The target was a protein-histidine kinase from Gigaspora, possibly a single domain of it.

Target sequence: MLSSEIKMNNSNWGWIKLHWSSNSIWLNTEIEILQQISNQISLTIFYKTLIEENLKKEVQIRAETIANKIKTQISANLSHGAIIGLISTFDQSTLTNDQKDTINIIQYASDSVLSIVNKILNVAKLETYQITSINTIFDLLEKVIEQL

Starting minibinder: ESEEELLEELEDAIERLYEVVEKAGDDDPDIKEAALSVLEEATEAQEFAKAFVEYPGDGDFEEAVEEFEESEQ

In silico complex, binder last:
Amino acid sequence: MLSSEIKMNNSNWGWIKLHWSSNSIWLNTEIEILQQISNQISLTIFYKTLIEENLKKEVQIRAETIANKIKTQISANLSHGAIIGLISTFDQSTLTNDQKDTINIIQYASDSVLSIVNKILNVAKLETYQITSINTIFDLLEKVIEQL
Amino acid sequence: ESEEELLEELEDAIERLYEVVEKAGDDDPDIKEAALSVLEEATEAQEFAKAFVEYPGDGDFEEAVEEFEESEQ
């Protein structure tokens, strides 16, 4: 395995240990180029952080939007519960056993629909997709920087 | 449970509501009305759930990743 070492020194501190072939001498122009690369890396890291914070906020806004849609559907299903409750209040004194069984089937089916819909509307699904995509983009950018 | 299994369970629950509506007929108009109301809301919830399952995620990010990889070649 071949390795090269590049060594850079400033008069006041700022060690980036680089290895180059033996007997190499650093010119001021080469030091300035390395400093420009370091500044570009710092800017890229800042951009990465800013992009991550903005995408994190967008994922949270999308999750809140889906939660509001879930809340609207839960409110609609509570209207079904209110309707069944009204029937129970109106019919309590006159319900036959067959009518009670039928109302229980309706209530069971309504509860099943609500439960299944809530399972399908898992907010974490959207957050997982967005977080994974963001990390892939940043991993590619980091690999490009490391190859410089 | 997979999303496809959950959608199938949802369809089964809705089918039970259809059976109640047919069984009630005109003999139990209050129960039929309640079953029809629940069925209407369940069908709307099913349509929303189907749309959510078919949501492709963030296609803009996947497209951006592919475009970035092409520029690296």

All structures were computed, and every change in binding reflects a model's assessment of the predicted interface, not a measurement.

## Variant 1: Glu1Asp, Asp28Leu, Ile31Glu

Together, the binder mutations Glu1Asp, Asp28Leu and Ile31Glu were predicted to be severely damaging, and no reliable complex emerged. Glu1 had made no lasting contact, but Asp28 had hydrogen-bonded to the target's Gln99, and Ile31 had rested against its Gln99 and Thr102. Leucine cannot form that side-chain bond, and glutamate adds charge at a packing position, so either could have contributed.

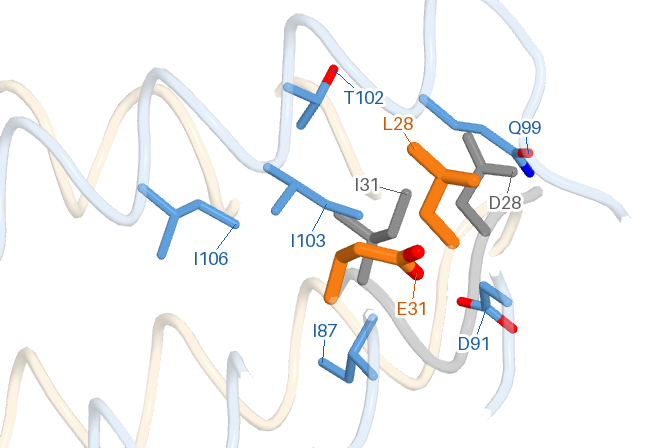
Ile31Glu and Asp28Leu overlaid on the earlier pose near target Gln99 and Thr102, with old side chains gray, new ones orange and target residues blue. These views use one predicted model apiece and draw its polar contacts as dashes; some don't hold up in repeat predictions, and the text doesn't count them.

## Variant 2: Leu10Glu

Leu10Glu underperformed drastically in silico. Leu10, on the binder's first helix, had nestled among the target's Val113, Ile116 and Val117; with glutamate, the model could not place the binder confidently. Burying a carboxylate among hydrocarbon side chains was probably too costly.

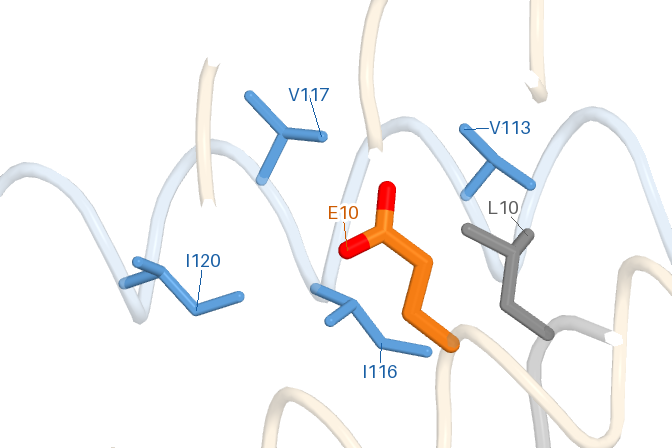
Leu10Glu with target Val113, Ile116, Val117 and Ile120.

## Variant 3: Phe48Leu, Phe68Gln

The pair Phe48Leu and Phe68Gln was predicted to be advantageous and became the working design. The binder shifted, and position 48, on its second helix, exchanged the target's Leu121 for Ile70. Binder Glu3 gained packing and a hydrogen bond with the backbone of target Ala124, while binder Ile31 reached target Phe90. Position 68 made no stable contact either way, but the gain could not be assigned to one mutation.

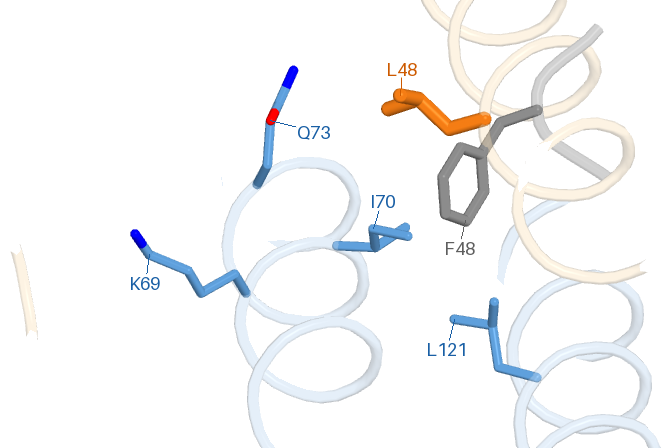
Phe48Leu with target Ile70 and Leu121.

## Variant 4: Val20Ala, Val65Glu

Val20Ala with Val65Glu was predicted to be tolerated, offering no gain, and was not kept. Alanine retained valine's contact with the target's Ile106 but lost Ile105, which therefore seemed dispensable. Position 65, on the binder's third helix, stayed off the interface.

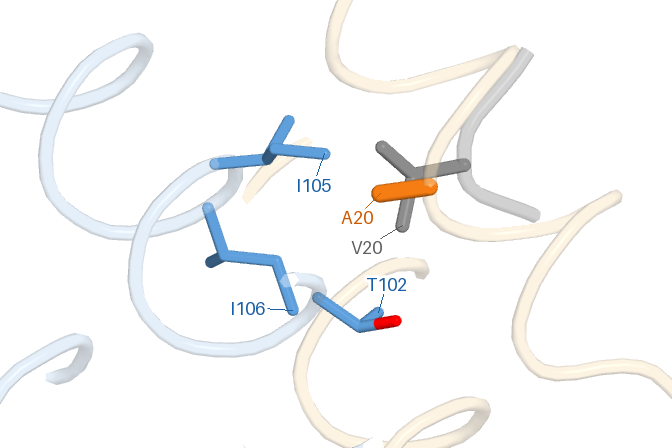
Val20Ala with target Ile105 and Ile106.

## Variant 5: Gly57Ser

Gly57Ser underperformed the working design in silico. The loop glycine had grazed the target's Val59, Arg62, Ala63 and Ile66, whereas serine only brushed its Thr128. Binder Phe52 lost target Lys125, although binder Glu44 gained a hydrogen bond to target Gln73. Glycine allows unusual backbone angles, which this loop may have needed.

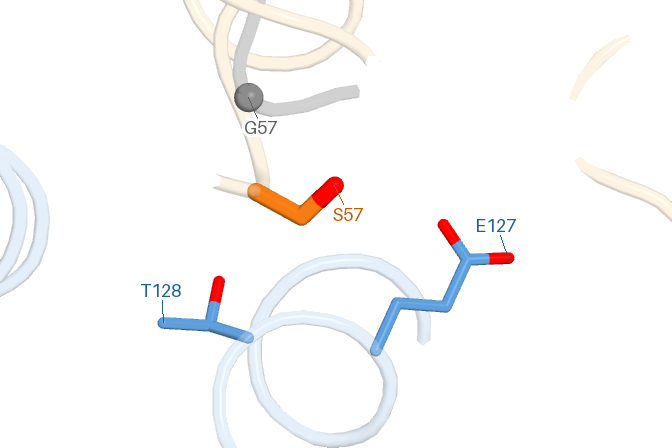
Gly57Ser near target Glu127 and Thr128, with the old binder overlaid on the new pose.

## Variant 6: Leu6Ala, Leu10Phe, Phe52Ala

Combining Leu6Ala, Leu10Phe and Phe52Ala was predicted to be highly damaging, leaving the binder's position uncertain. Leu6 had covered the target's Lys119 and Ile120, while Phe52 had filled a pocket lined by its Ala63, Ile66, Ala67, Ile70, Leu121, Ala124 and Lys125. The alanines presumably left cavities, and Phe10 may have crowded the target's Val113 patch.

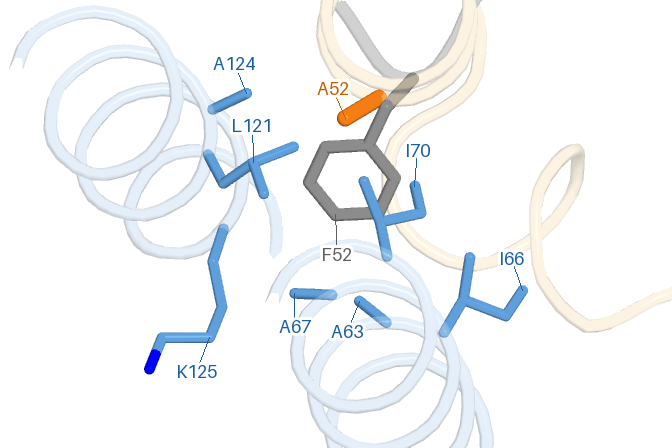
Phe52Ala overlaid on the earlier pose, near target Ile66, Ile70, Leu121 and Ala124.

## Variant 7: Leu48Ile, Val65Thr

The variant carrying Leu48Ile and Val65Thr underperformed badly in silico. Isoleucine only skimmed the target's Ile70, and the binder moved, losing Glu41's contacts with target Asn77 and Leu78 and Glu3's packing with target Ala124. Position 65 again had no steady partner, so isoleucine's branching near the backbone was the likelier, though unproven, cause.

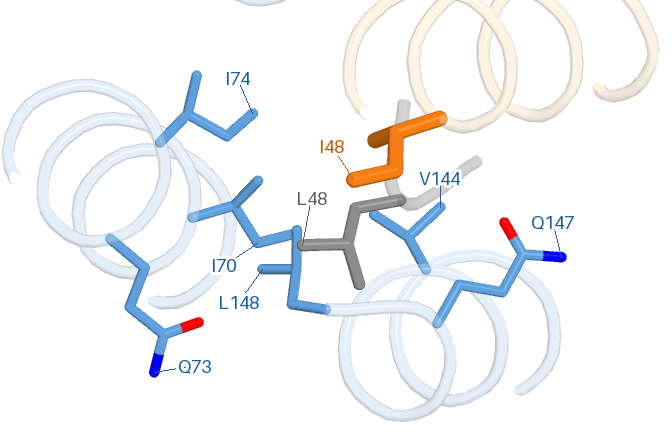
Leu48Ile with target Ile70, Gln73 and Ile74.

## Variant 8: Leu6Ser, Leu17Ser, Phe52Leu

Leu6Ser, Leu17Ser and Phe52Leu were jointly predicted to be very damaging, and no dependable pose was found. The serines replaced leucines that had covered the target's Lys119 and Ile120, and its Ile106 and Ala109, respectively. Leucine also offered less bulk for the pocket around binder position 52. The combined loss of nonpolar surface was a plausible explanation.

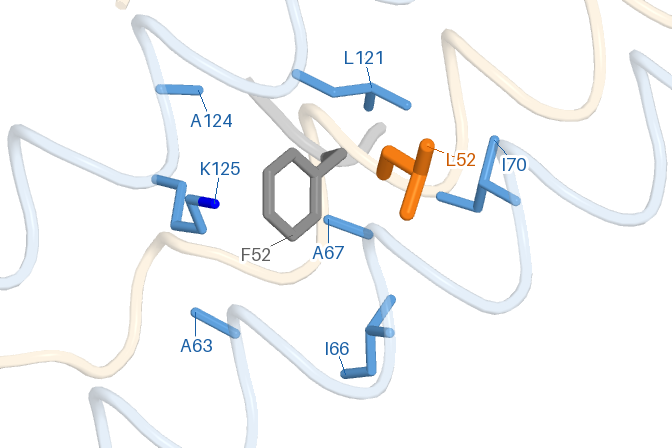
Phe52Leu overlaid on the earlier pose, near target Ile66, Ile70 and Leu121.

## Variant 9: Glu3Gln, Glu41Asp, Ala45Gly

The set Glu3Gln, Glu41Asp and Ala45Gly was predicted to be tolerated, and the working design stayed unchanged. Gln3 removed a like-charge pairing with the target's Glu127 but lost its Ala124. Asp41 kept the packing against target Asn77 and Leu78 without the hydrogen bond, and Gly45 loosened contact with target Ile74. New contacts from binder Glu44 and Tyr55 may have compensated.

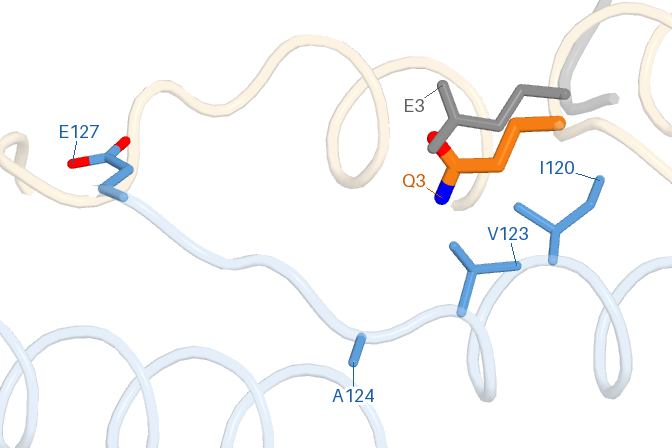
Glu3Gln with target Val123, Ala124 and Glu127.

## Variant 10: Ala42Met, Glu44Lys

Ala42Met plus Glu44Lys performed on a par with the working design in silico and was set aside. Methionine extended beyond alanine's partner, target Val113, to Leu78, Ala109 and Ser110, while Lys44 lost a faint contact with target Gln73. There appeared to be room at position 42, but the added contacts brought no net benefit.

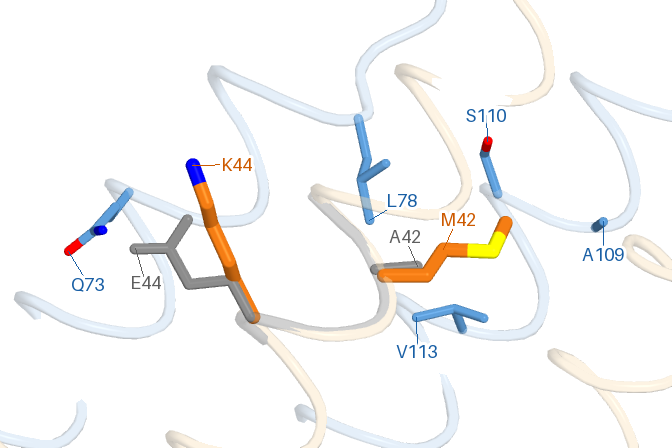
Ala42Met and Glu44Lys with target Gln73, Leu78, Ala109, Ser110 and Val113.

## Variant 11: Glu41Val, Ala45Tyr, Leu48Gln

Glu41Val, Ala45Tyr and Leu48Gln together were predicted to be damaging. Valine gave up the hydrogen bond to the target's Asn77, which Tyr45 took over while spreading across its Ile70, Gln73 and Ile74. Gln48 hardly reached target Ile70, and binder Phe52 lost it altogether. Displacing those two nonpolar contacts may have outweighed the tyrosine's gains.

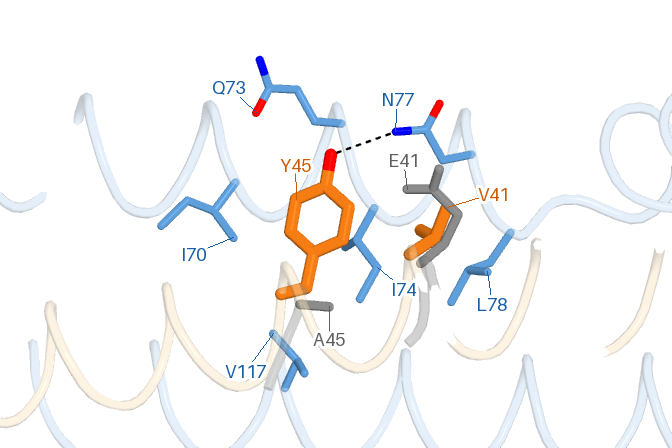
Ala45Tyr and Glu41Val with target Ile70, Gln73, Ile74, Asn77 and Leu78.

## Variant 12: Glu41Asn

Glu41Asn outperformed the working design in silico and replaced it. Asparagine preserved the packing against the target's Asn77 and Leu78, now hydrogen-bonding to the Asn77 backbone. Binder Glu44 bonded to target Gln73 and binder Tyr55 met target Ile66, though binder Glu3 lost its hydrogen bond. A short, neutral amide, able to donate a hydrogen bond, may have suited this partly nonpolar spot better than a carboxylate.

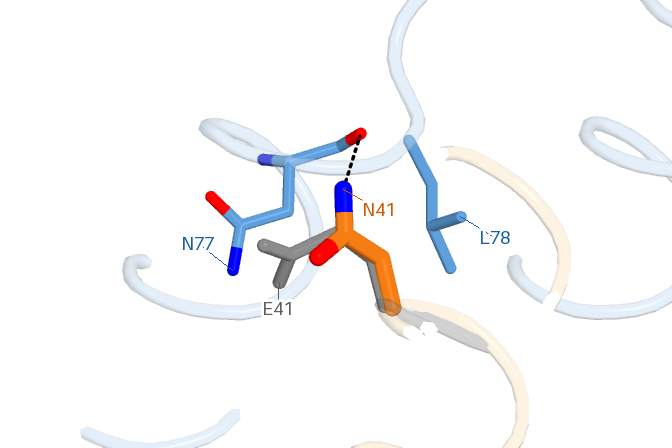
Glu41Asn with target Asn77 and Leu78.

## Variant 13: Gln68Phe

The reversion Gln68Phe was predicted to be strongly damaging. Glutamine had no steady partner, and phenylalanine only grazed the target's Lys69, so local contacts explained little. Elsewhere, binder Ala35, Tyr55 and Gly57 lost contacts with target Ile106, Ile66 and Arg62, respectively, despite gains along the first helix. The effect was probably indirect, and suggested that Gln68 had contributed in variant 3.

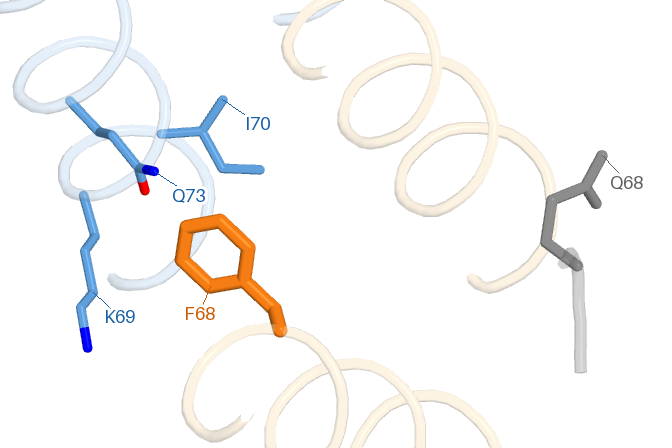
Gln68Phe near target Lys69, Ile70 and Gln73, with the old binder overlaid on the new pose.

## Variant 14: Leu6Arg, Ile31Val, Tyr55Asp

With Leu6Arg, Ile31Val and Tyr55Asp, the binder underperformed by a wide margin in silico. Arg6 and Val31 kept their predecessors' partners, but Asp55 abandoned the target's Ile66, and binder Gly57 lost its backbone bond to target Arg62. Binder Glu3 and Leu7 also lost packing. Removing the tyrosine ring may have mattered, as may placing arginine beside target Lys119.

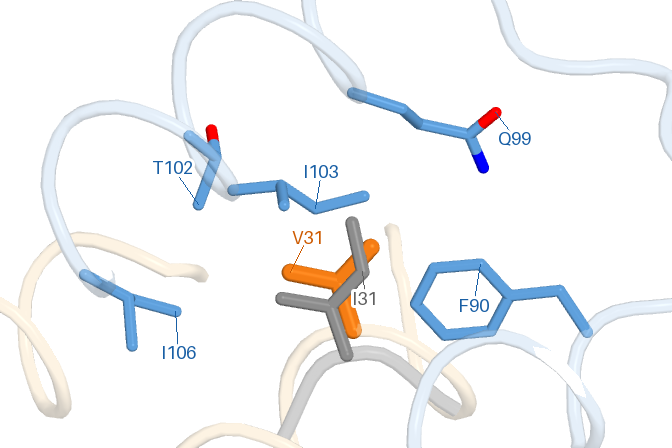
Ile31Val with target Phe90, Gln99 and Thr102.

## Variant 15: Leu7Ile

Leu7Ile was predicted to be tolerated but was not adopted. Isoleucine made weaker contact with the target's Ile120, while binder Leu10 picked up that residue and binder Leu6 reached target Val123. Neighboring side chains apparently made up the difference.

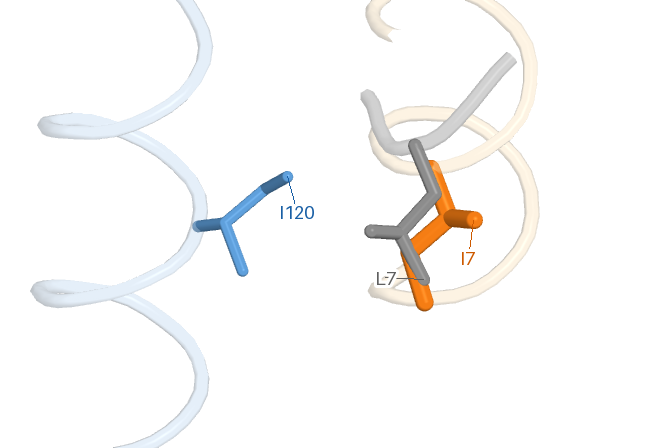
Leu7Ile with target Ile120.

## Variant 16: Glu3Arg, Leu7Ala

Glu3Arg with Leu7Ala underperformed sharply in silico, yielding no trustworthy complex. Glu3 had lain against the target's Val123 and Ala124, near its Glu127, so arginine might have offered a favorable charge. Any such benefit was apparently outweighed, perhaps because alanine could not cover target Ile120 as Leu7 had.

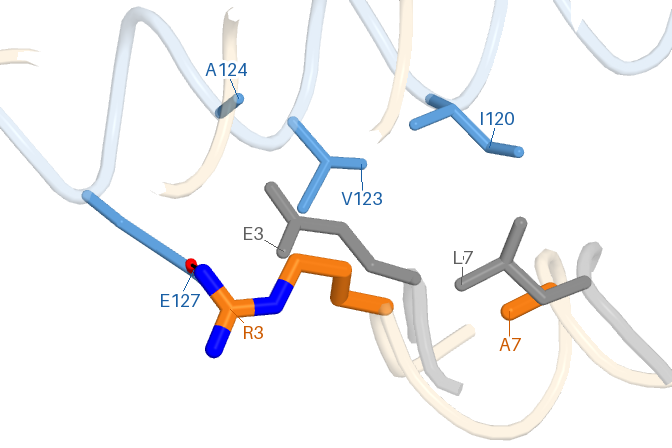
Glu3Arg and Leu7Ala with target Ile120, Val123, Ala124 and Glu127.

## Variant 17: Leu7Phe, Ala13His, Ala34Leu

Leu7Phe, Ala13His and Ala34Leu were collectively predicted to be advantageous and entered the working design. Phe7 retained the target's Ile120, and His13 met its Ser112, where alanine had only brushed its Val113 and Ile116. Ala34 had scarcely reached target Leu86, whereas leucine engaged Leu86, Ile87, Phe90, Ile103 and Ile106. Filling that hydrophobic hollow was an attractive explanation, although no mutation was tested alone.

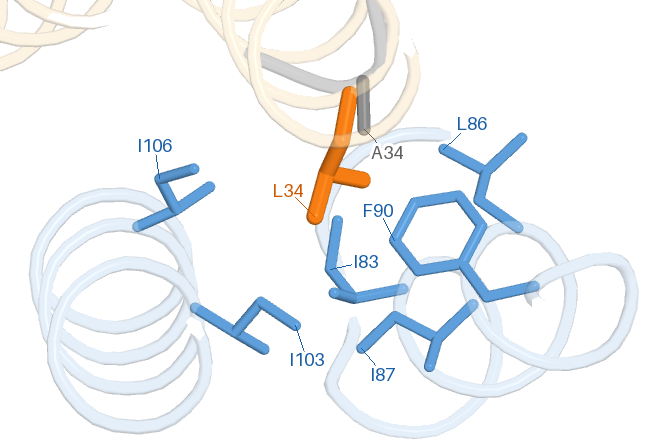
Ala34Leu with target Leu86, Ile87, Phe90, Ile103 and Ile106.

## What the target wanted from a binder

Variant 17 was the best design overall, with a confidently modelled interface, and far outperformed the start in silico. It carried Leu7Phe, Ala13His, Ala34Leu, Glu41Asn, Phe48Leu and Phe68Gln.

Final sequence: ESEEELFEELEDHIERLYEVVEKAGDDDPDIKELALSVLENATEAQELAKAFVEYPGDGDFEEAVEEQEESEQ

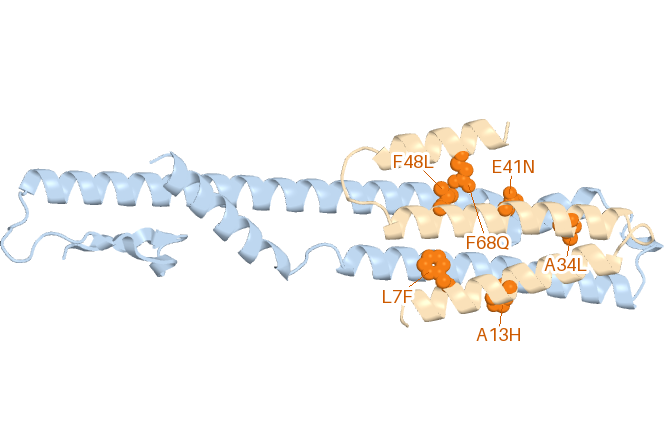
The final complex, with the target pale blue, the binder pale orange and side chains differing from the start as orange spheres.

The predictions favored broad hydrophobic coverage. On the binder's first helix, Leu6, a large nonpolar residue at 7, Leu10 and Leu17 followed the target's stripe from Ile120 to Ile106. On the second, Ile31 and Leu34 covered the region from target Leu86 to Ile106, Leu48 met target Ile70, and Phe52 filled the pocket between target Ile66 and Leu121. Apart from Leu10, much of this evidence came from combined mutations.

Around that core, the predictions favored Asp28 beside target Gln99, a neutral amide at 41 beside target Asn77, and a loop with Tyr55 and Gly57 against target Ile66 and Arg62. They argued against a buried charge at binder position 10, serine at 57 and phenylalanine at 68, and, less directly, against shrinking the large hydrophobic anchors or replacing Leu48 with isoleucine or glutamine.